User: The target is shikimate kinase from Desulfobacteraceae.

Target sequence: MGPIFLIGYRCTGKTSTGKYLADLLNKTFLDTDLVLESTYGTTIAQMVGRHGWAYFRAKETQTLMNLDLKNSPVIATGGGIILAEENRQFLKENGIVVYLYATASVLTDRISKDENNTDRRPDLTRDSLSLETEKMLEIRTPLYQELAGVSIDTEKYTPKAAALEIKAQLDPGSRTEIS

Starting binder: GLKEKREVLKEQREAAIKYYKNQLILIVKMFKNKQKKLLEAYKSGKTGMTLKHYKKAAKHNIKMFKLDIFIALKSARGYLKEISEKQEEVKRQE

Computed backbone of the complex, before any changes:
Amino acid sequence: MGPIFLIGYRCTGKTSTGKYLADLLNKTFLDTDLVLESTYGTTIAQMVGRHGWAYFRAKETQTLMNLDLKNSPVIATGGGIILAEENRQFLKENGIVVYLYATASVLTDRISKDENNTDRRPDLTRDSLSLETEKMLEIRTPLYQELAGVSIDTEKYTPKAAALEIKAQLDPGSRTEIS
Amino acid sequence: GLKEKREVLKEQREAAIKYYKNQLILIVKMFKNKQKKLLEAYKSGKTGMTLKHYKKAAKHNIKMFKLDIFIALKSARGYLKEISEKQEEVKRQE
Repeated sequence: MGPIFLIGYRCTGKTSTGKYLADLLNKTFLDTDLVLESTYGTTIAQMVGRHGWAYFRAKETQTLMNLDLKNSPVIATGGGIILAEENRQFLKENGIVVYLYATASVLTDRISKDENNTDRRPDLTRDSLSLETEKMLEIRTPLYQELAGVSIDTEKYTPKAAALEIKAQLDPGSRTEIS
Repeated sequence: GLKEKREVLKEQREAAIKYYKNQLILIVKMFKNKQKKLLEAYKSGKTGMTLKHYKKAAKHNIKMFKLDIFIALKSARGYLKEISEKQEEVKRQE
């Protein structure tokens, strides 16, 4: 079984599902954002603040291309990693791609409640967050779907249950007949 | 200070233009390669691809190419606009 890449918009549970999946498969877990921060000795926020988003996107691509894939890890990727065609080609060529998704409304709700996000009064900005999420998903969903070998509806699965389902779909011997 | 902020924003703008220009170049190059490889696979006869399946795949590649260009241009315009707004703010503070 080769490397497994988890893709999807923010707050689809890529990190938590990825950690459970790596544990189930006895594999290492990597997060492209964390590898990037370690490689360049800075946080993404500091990198973007000093150098801008374009610089970060270039470093994100370099981080992806330089991942150590020898032991076929489980890799959580940044939500925008699929925006660059070069990245999409790399993901398709080097492993199995698992797409985690939810509806725009559920993701809007999860994002508004994320404690690692800016603590804002959501009532006044909820409609703008909802519109932004819908717009971003409309644009990005075809890119996620083009890559996906496995697709997981995170409204149906907890992170642990999602990891079990992913394992079941990737291991032909673990599938049971439904009858 | 303001002089340092002005220089950082100039560097960010230059980096953004370079990055998105390169992205557009890569999108075109990768699209051309995909269409070339698809045509070669069809003409070889080795894949068993029918004309109907070839046309459908070629049309899909065009759809994805148009989407890639749209996303790249939208991202570039949005980010460059953000940088321009920050540059105007620094100018007003001078």

Reply: All structures and binding outcomes here are predictions, with no experiment behind them.

User: The first design is p.Ser75Gln, in the binder's second helix. The start has no reliable pose, so Ser75 has no contacts to describe. Does affinity rise or fall?

Reply: Predicted affinity rises sharply, and this becomes the running best. Gln75 rests against target Leu83. Glutamine also favors a helix more than serine does, so the contact may not be the whole explanation.

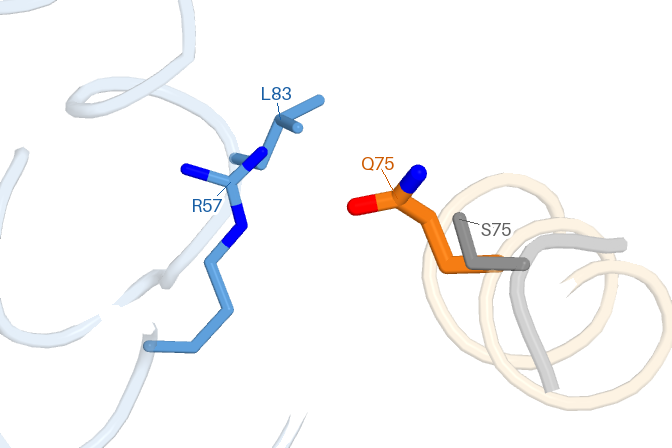
Binder p.Ser75Gln near target Arg57 and Leu83, with the old side chain gray, the new one orange and target residues blue. Dashes in these pictures mark polar contacts in a single prediction; the description keeps to bonds found in a majority of the models.

User: Is p.Ala16Arg/p.Leu26Tyr/p.Met64Lys a better binder than the running best? In the first helix, Ala16 grazes target Ala54 and Leu26 meets target Glu86; in the second, Met64 lies against target Glu146.

Reply: No, it is predicted to be far poorer, so the mutations are dropped. The binder has no dependable placement, and the blame cannot be pinned on any one change.

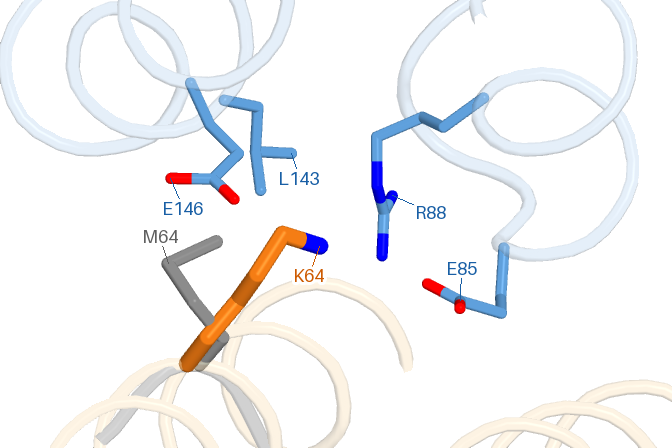
Binder p.Met64Lys, overlaid on the earlier pose, with target Glu85, Arg88, Leu143 and Glu146.

User: How does p.Ala15Phe affect binding? This first-helix alanine only brushes target Ala54.

Reply: Very positively in the prediction, making it the running best. Phe15 packs against target Ala54, Tyr55 and Ala58. Its ring probably covers a nonpolar patch of helix that a methyl group can hardly reach.

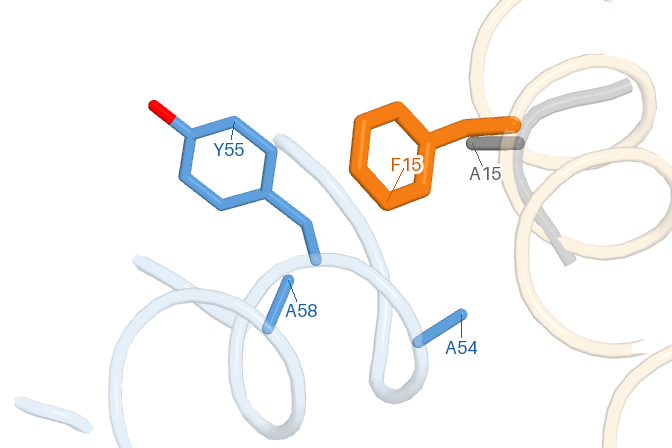
Binder p.Ala15Phe with target Ala54, Tyr55 and Ala58.

User: With Phe15 covering that patch, does p.Phe15Val gain or lose affinity?

Reply: It loses a great deal of predicted affinity, so Phe15 stays. Val15 reaches only target Tyr55, which suggests that a hydrophobic side chain also needs enough size here.

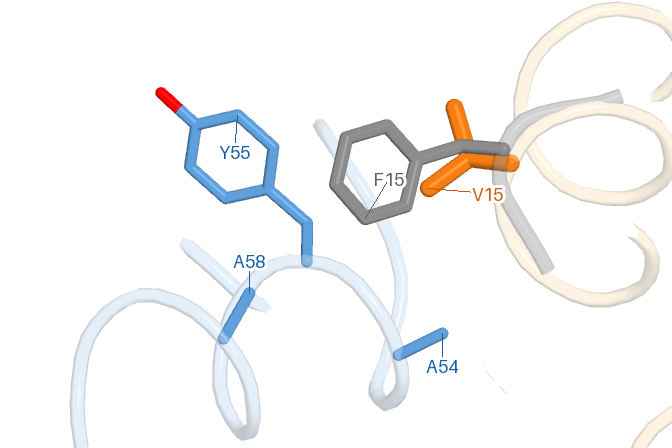
Binder p.Phe15Val with target Ala54, Tyr55 and Ala58.

User: Does p.Asp68Ser/p.Ile71Val/p.Gln75Trp, all in the second helix, beat the running best? Asp68 forms a salt bridge with target Arg88, close to the like-charged target Glu85. Ile71 contacts target Ile139 and Leu143, and Gln75 meets target Leu83.

Reply: No, it is modelled as far poorer and is set aside. No convincing pose emerges. Losing the salt bridge, trimming a nonpolar contact or adding a bulky ring could each contribute.

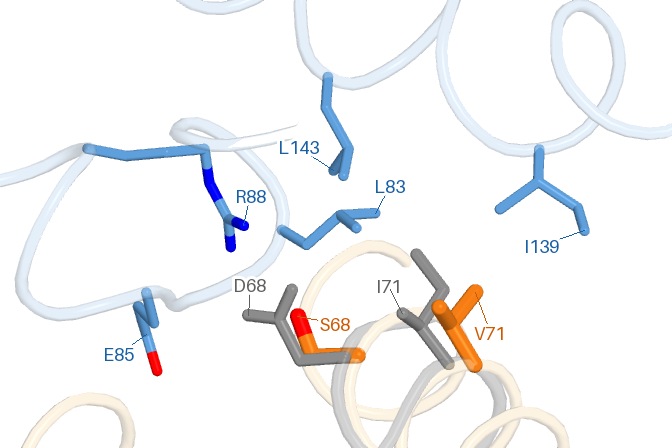
Binder p.Asp68Ser/p.Ile71Val, overlaid on the earlier pose, with target Leu83, Glu85, Arg88, Ile139 and Leu143.

User: What is the impact of p.Ala16Gln, where alanine just grazes target Ala54?

Reply: Strongly negative, as computed, so Ala16 stays. Gln16 packs against target Ala54, but binder Gln75 loses its contact with target Leu83. A long polar group may fit poorly here and disturb how the binder sits.

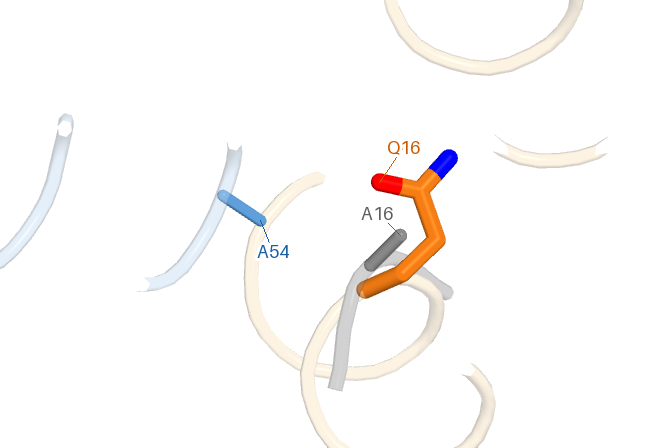
Binder p.Ala16Gln with target Ala54.

User: Does p.Phe15Ile raise or lower affinity? It replaces the ring lying across target Ala54, Tyr55 and Ala58.

Reply: It lowers predicted affinity, and Phe15 is kept. Ile15 holds target Ala54 and Tyr55 but misses Ala58. The loss is milder than with valine, consistent with fuller coverage of the patch being better.

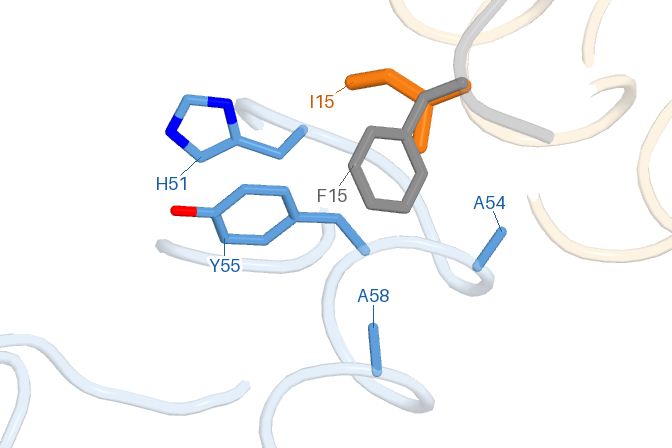
Binder p.Phe15Ile with target His51, Ala54, Tyr55 and Ala58.

User: Is p.Val8Met/p.Lys74Leu/p.Tyr79Asn better than the running best? Val8, in the first helix, skims target Arg50. In the second, Lys74 leans on target Ile139 and Tyr79 on target Trp53.

Reply: Yes, it is predicted to bind better, and all three mutations carry forward. Met8 packs against target Arg50, which gains a salt bridge with binder Glu11. Leu74 keeps the contact with target Ile139, while Asn79 only brushes target Trp53 and Ala54. The firmer hold on the arginine may explain the gain, but no mutation is tested alone.

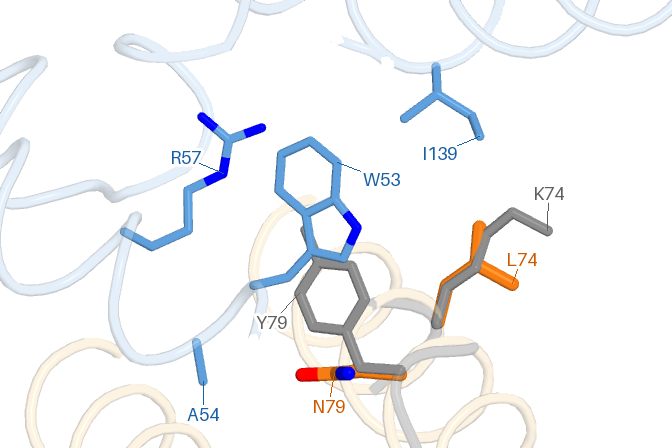
Binder p.Lys74Leu/p.Tyr79Asn with target Trp53, Ala54, Arg57 and Ile139.

User: How would you describe the effect of p.Gln12Tyr? From the first helix, Gln12 hydrogen-bonds to the backbone of target Gly49 and Arg50 and rests on target His51 and Gly52.

Reply: The predicted effect is very negative, so Gln12 remains. Tyr12 keeps those contacts, adds a backbone hydrogen bond to target His51 and packs against target Arg50, but binder Glu11 loses its salt bridge to that arginine. The ring may crowd out a pairing worth more than the added contacts.

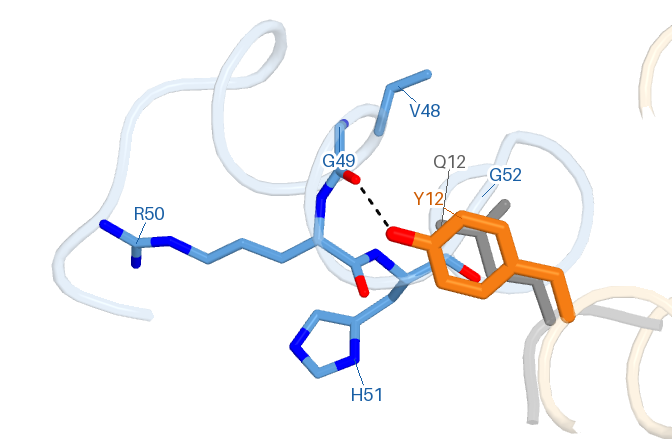
Binder p.Gln12Tyr with target Val48, Gly49, Arg50, His51 and Gly52.

User: Leu74 sits against target Ile139. Does p.Leu74Ile gain or lose affinity?

Reply: Neither, by the prediction, and the running best keeps Leu74. Ile74 makes no lasting target contact, so this bit of packing seems dispensable.

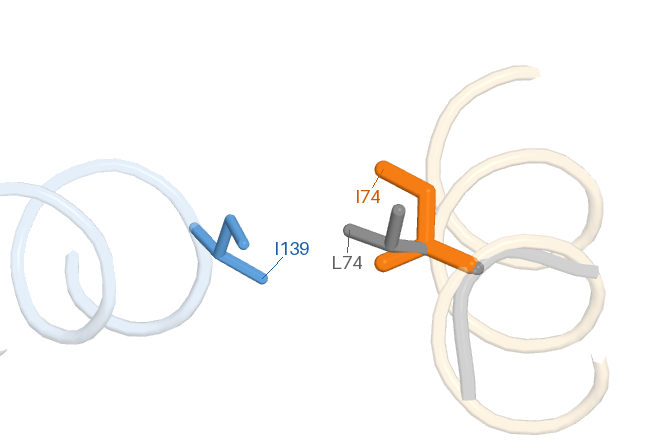
Binder p.Leu74Ile with target Ile139.

User: Does p.Lys34Asn make a better binder? Lys34, in the first helix, forms a salt bridge with target Glu85.

Reply: No, it is expected to bind far more weakly, so Lys34 stays. Asn34 has no stable partner on the target, and the binder shifts. Its Glu11, Met30 and Leu74 lose target Arg50, Glu86 and Ile139, respectively. The long, positive lysine probably anchors the pose in a way that short, neutral asparagine cannot.

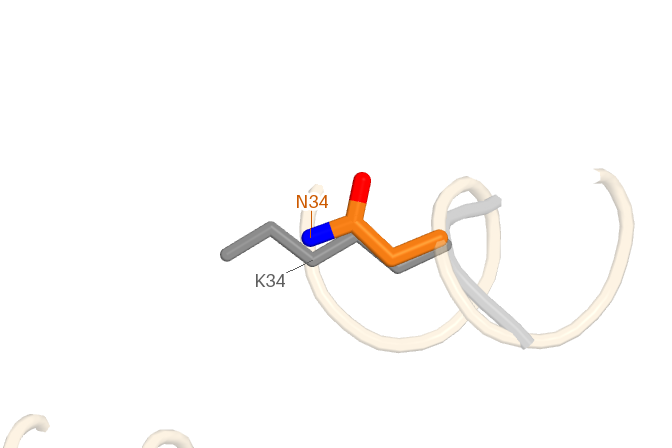
Binder p.Lys34Asn, with the old binder overlaid on the new pose and no target residue near enough to draw.

User: What does p.Tyr19Arg/p.Leu67Gly/p.Asp68Leu do to binding? First-helix Tyr19 lies on target Ala54, Arg57 and Ala58. Second-helix Leu67 meets target Pro142 and Leu143, and Asp68 pairs with target Arg88 near target Glu85.

Reply: The computed effect is strongly negative, leaving the running best unchanged. There is no trustworthy pose. Arginine might repel target Arg57, glycine might weaken the helix and its packing, and leucine cannot form a salt bridge, but these effects cannot be separated.

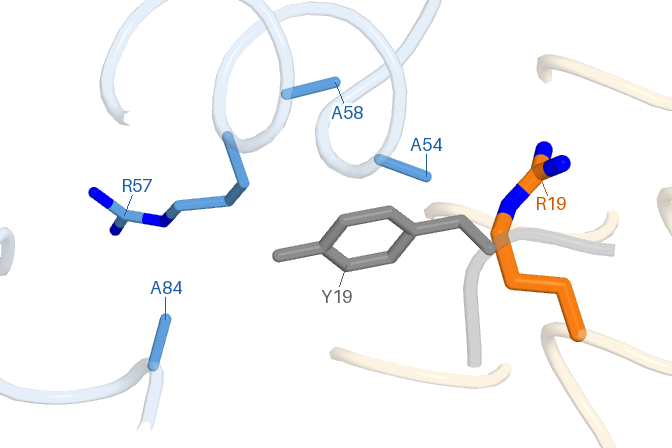
Binder p.Tyr19Arg with target Ala54, Arg57, Ala58 and Ala84.

User: Gln75 touches target Leu83. Does affinity go up or down with p.Gln75Val?

Reply: Predicted affinity is about level, and Gln75 is retained. Val75 has no consistent target contact, so touching target Leu83 appears optional. The contacts do not explain why valine serves where serine fares badly, though the rest of the binder also differs.

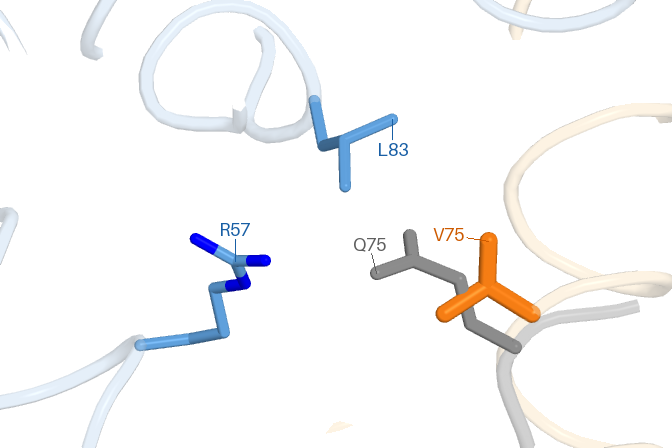
Binder p.Gln75Val with target Arg57 and Leu83.

User: Is p.Ala16Leu an improvement on the running best, where Ala16 lightly touches target Ala54?

Reply: No, they are predicted to be on par, so Ala16 stays. Leu16 packs against target Ala54 with no evident benefit. Since leucine is tolerated, glutamine's trouble here may be polarity more than size.

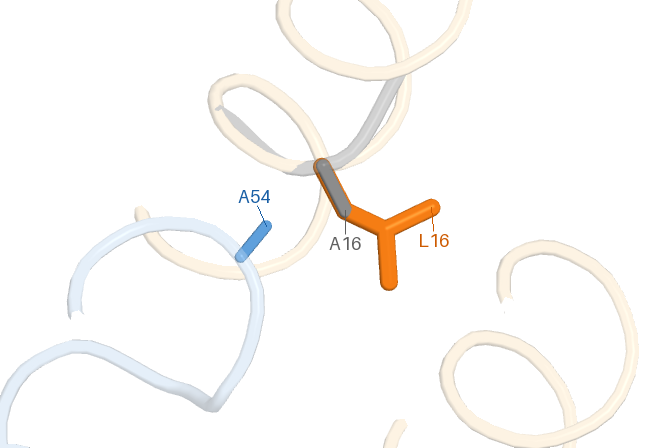
Binder p.Ala16Leu with target Ala54.

User: What impact does p.Gln23Lys have? Gln23, in the first helix, hydrogen-bonds to target Glu86.

Reply: A negligible one in the prediction, and Gln23 is kept. Lys23 forms a salt bridge with target Glu86, while binder Leu74 and Gln75 lose target Ile139 and Leu83. The gain and the losses may cancel.

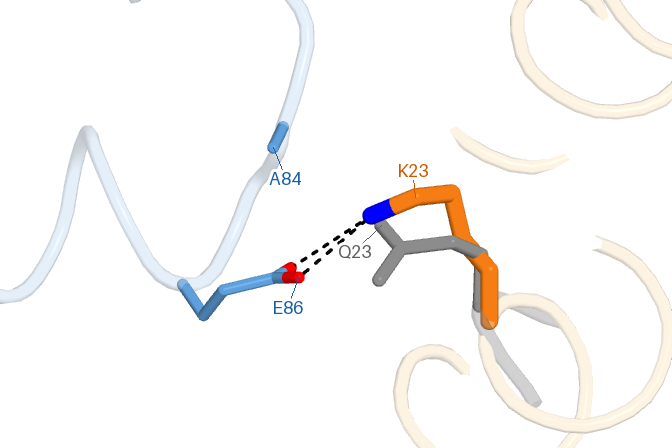
Binder p.Gln23Lys with target Ala84 and Glu86.

User: Which design is best overall?

Reply: The one carrying p.Val8Met/p.Ala15Phe/p.Lys74Leu/p.Ser75Gln/p.Tyr79Asn. It has a confidently modelled interface and is predicted to bind far better than the start.

Its sequence: GLKEKREMLKEQREFAIKYYKNQLILIVKMFKNKQKKLLEAYKSGKTGMTLKHYKKAAKHNIKMFKLDIFIALLQARGNLKEISEKQEEVKRQE

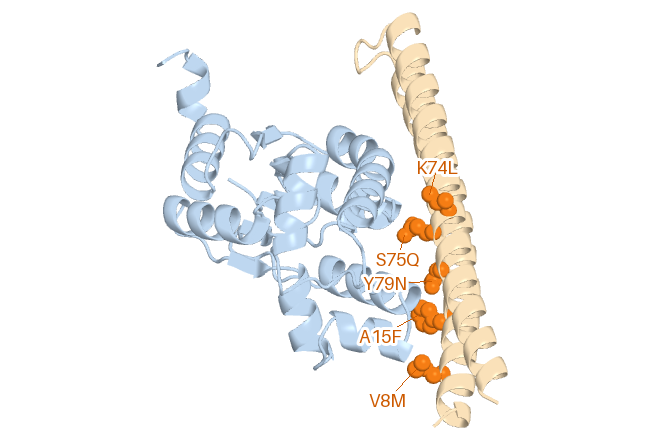
The whole final complex, with the target pale blue, the binder pale orange and side chains that differ from the start as orange spheres.

User: What does this target want from a binder?

Reply: The predictions most clearly favor three residues on the binder's first helix: a large ring at 15 over target Ala54, Tyr55 and Ala58, glutamine at 12 against the backbone of target Gly49 and Arg50, and a positive side chain at 34 for target Glu85. Binder Met8 and Glu11 appear to help by holding target Arg50.

The modelled interface also uses binder Tyr19 beside Phe15, nonpolar binder Leu67 and Ile71 around target Leu143, and acidic binder Asp68 opposite target Arg88, though these are only mutated in groups. Binder positions 23, 74 and 75 tolerate some change, and 16 accepts alanine or leucine.

The predictions disfavor smaller side chains at binder position 15, tyrosine at 12, glutamine at 16, serine at 75 and loss of the charge at 34. They also give reason to be wary of any added contact that costs an interaction elsewhere.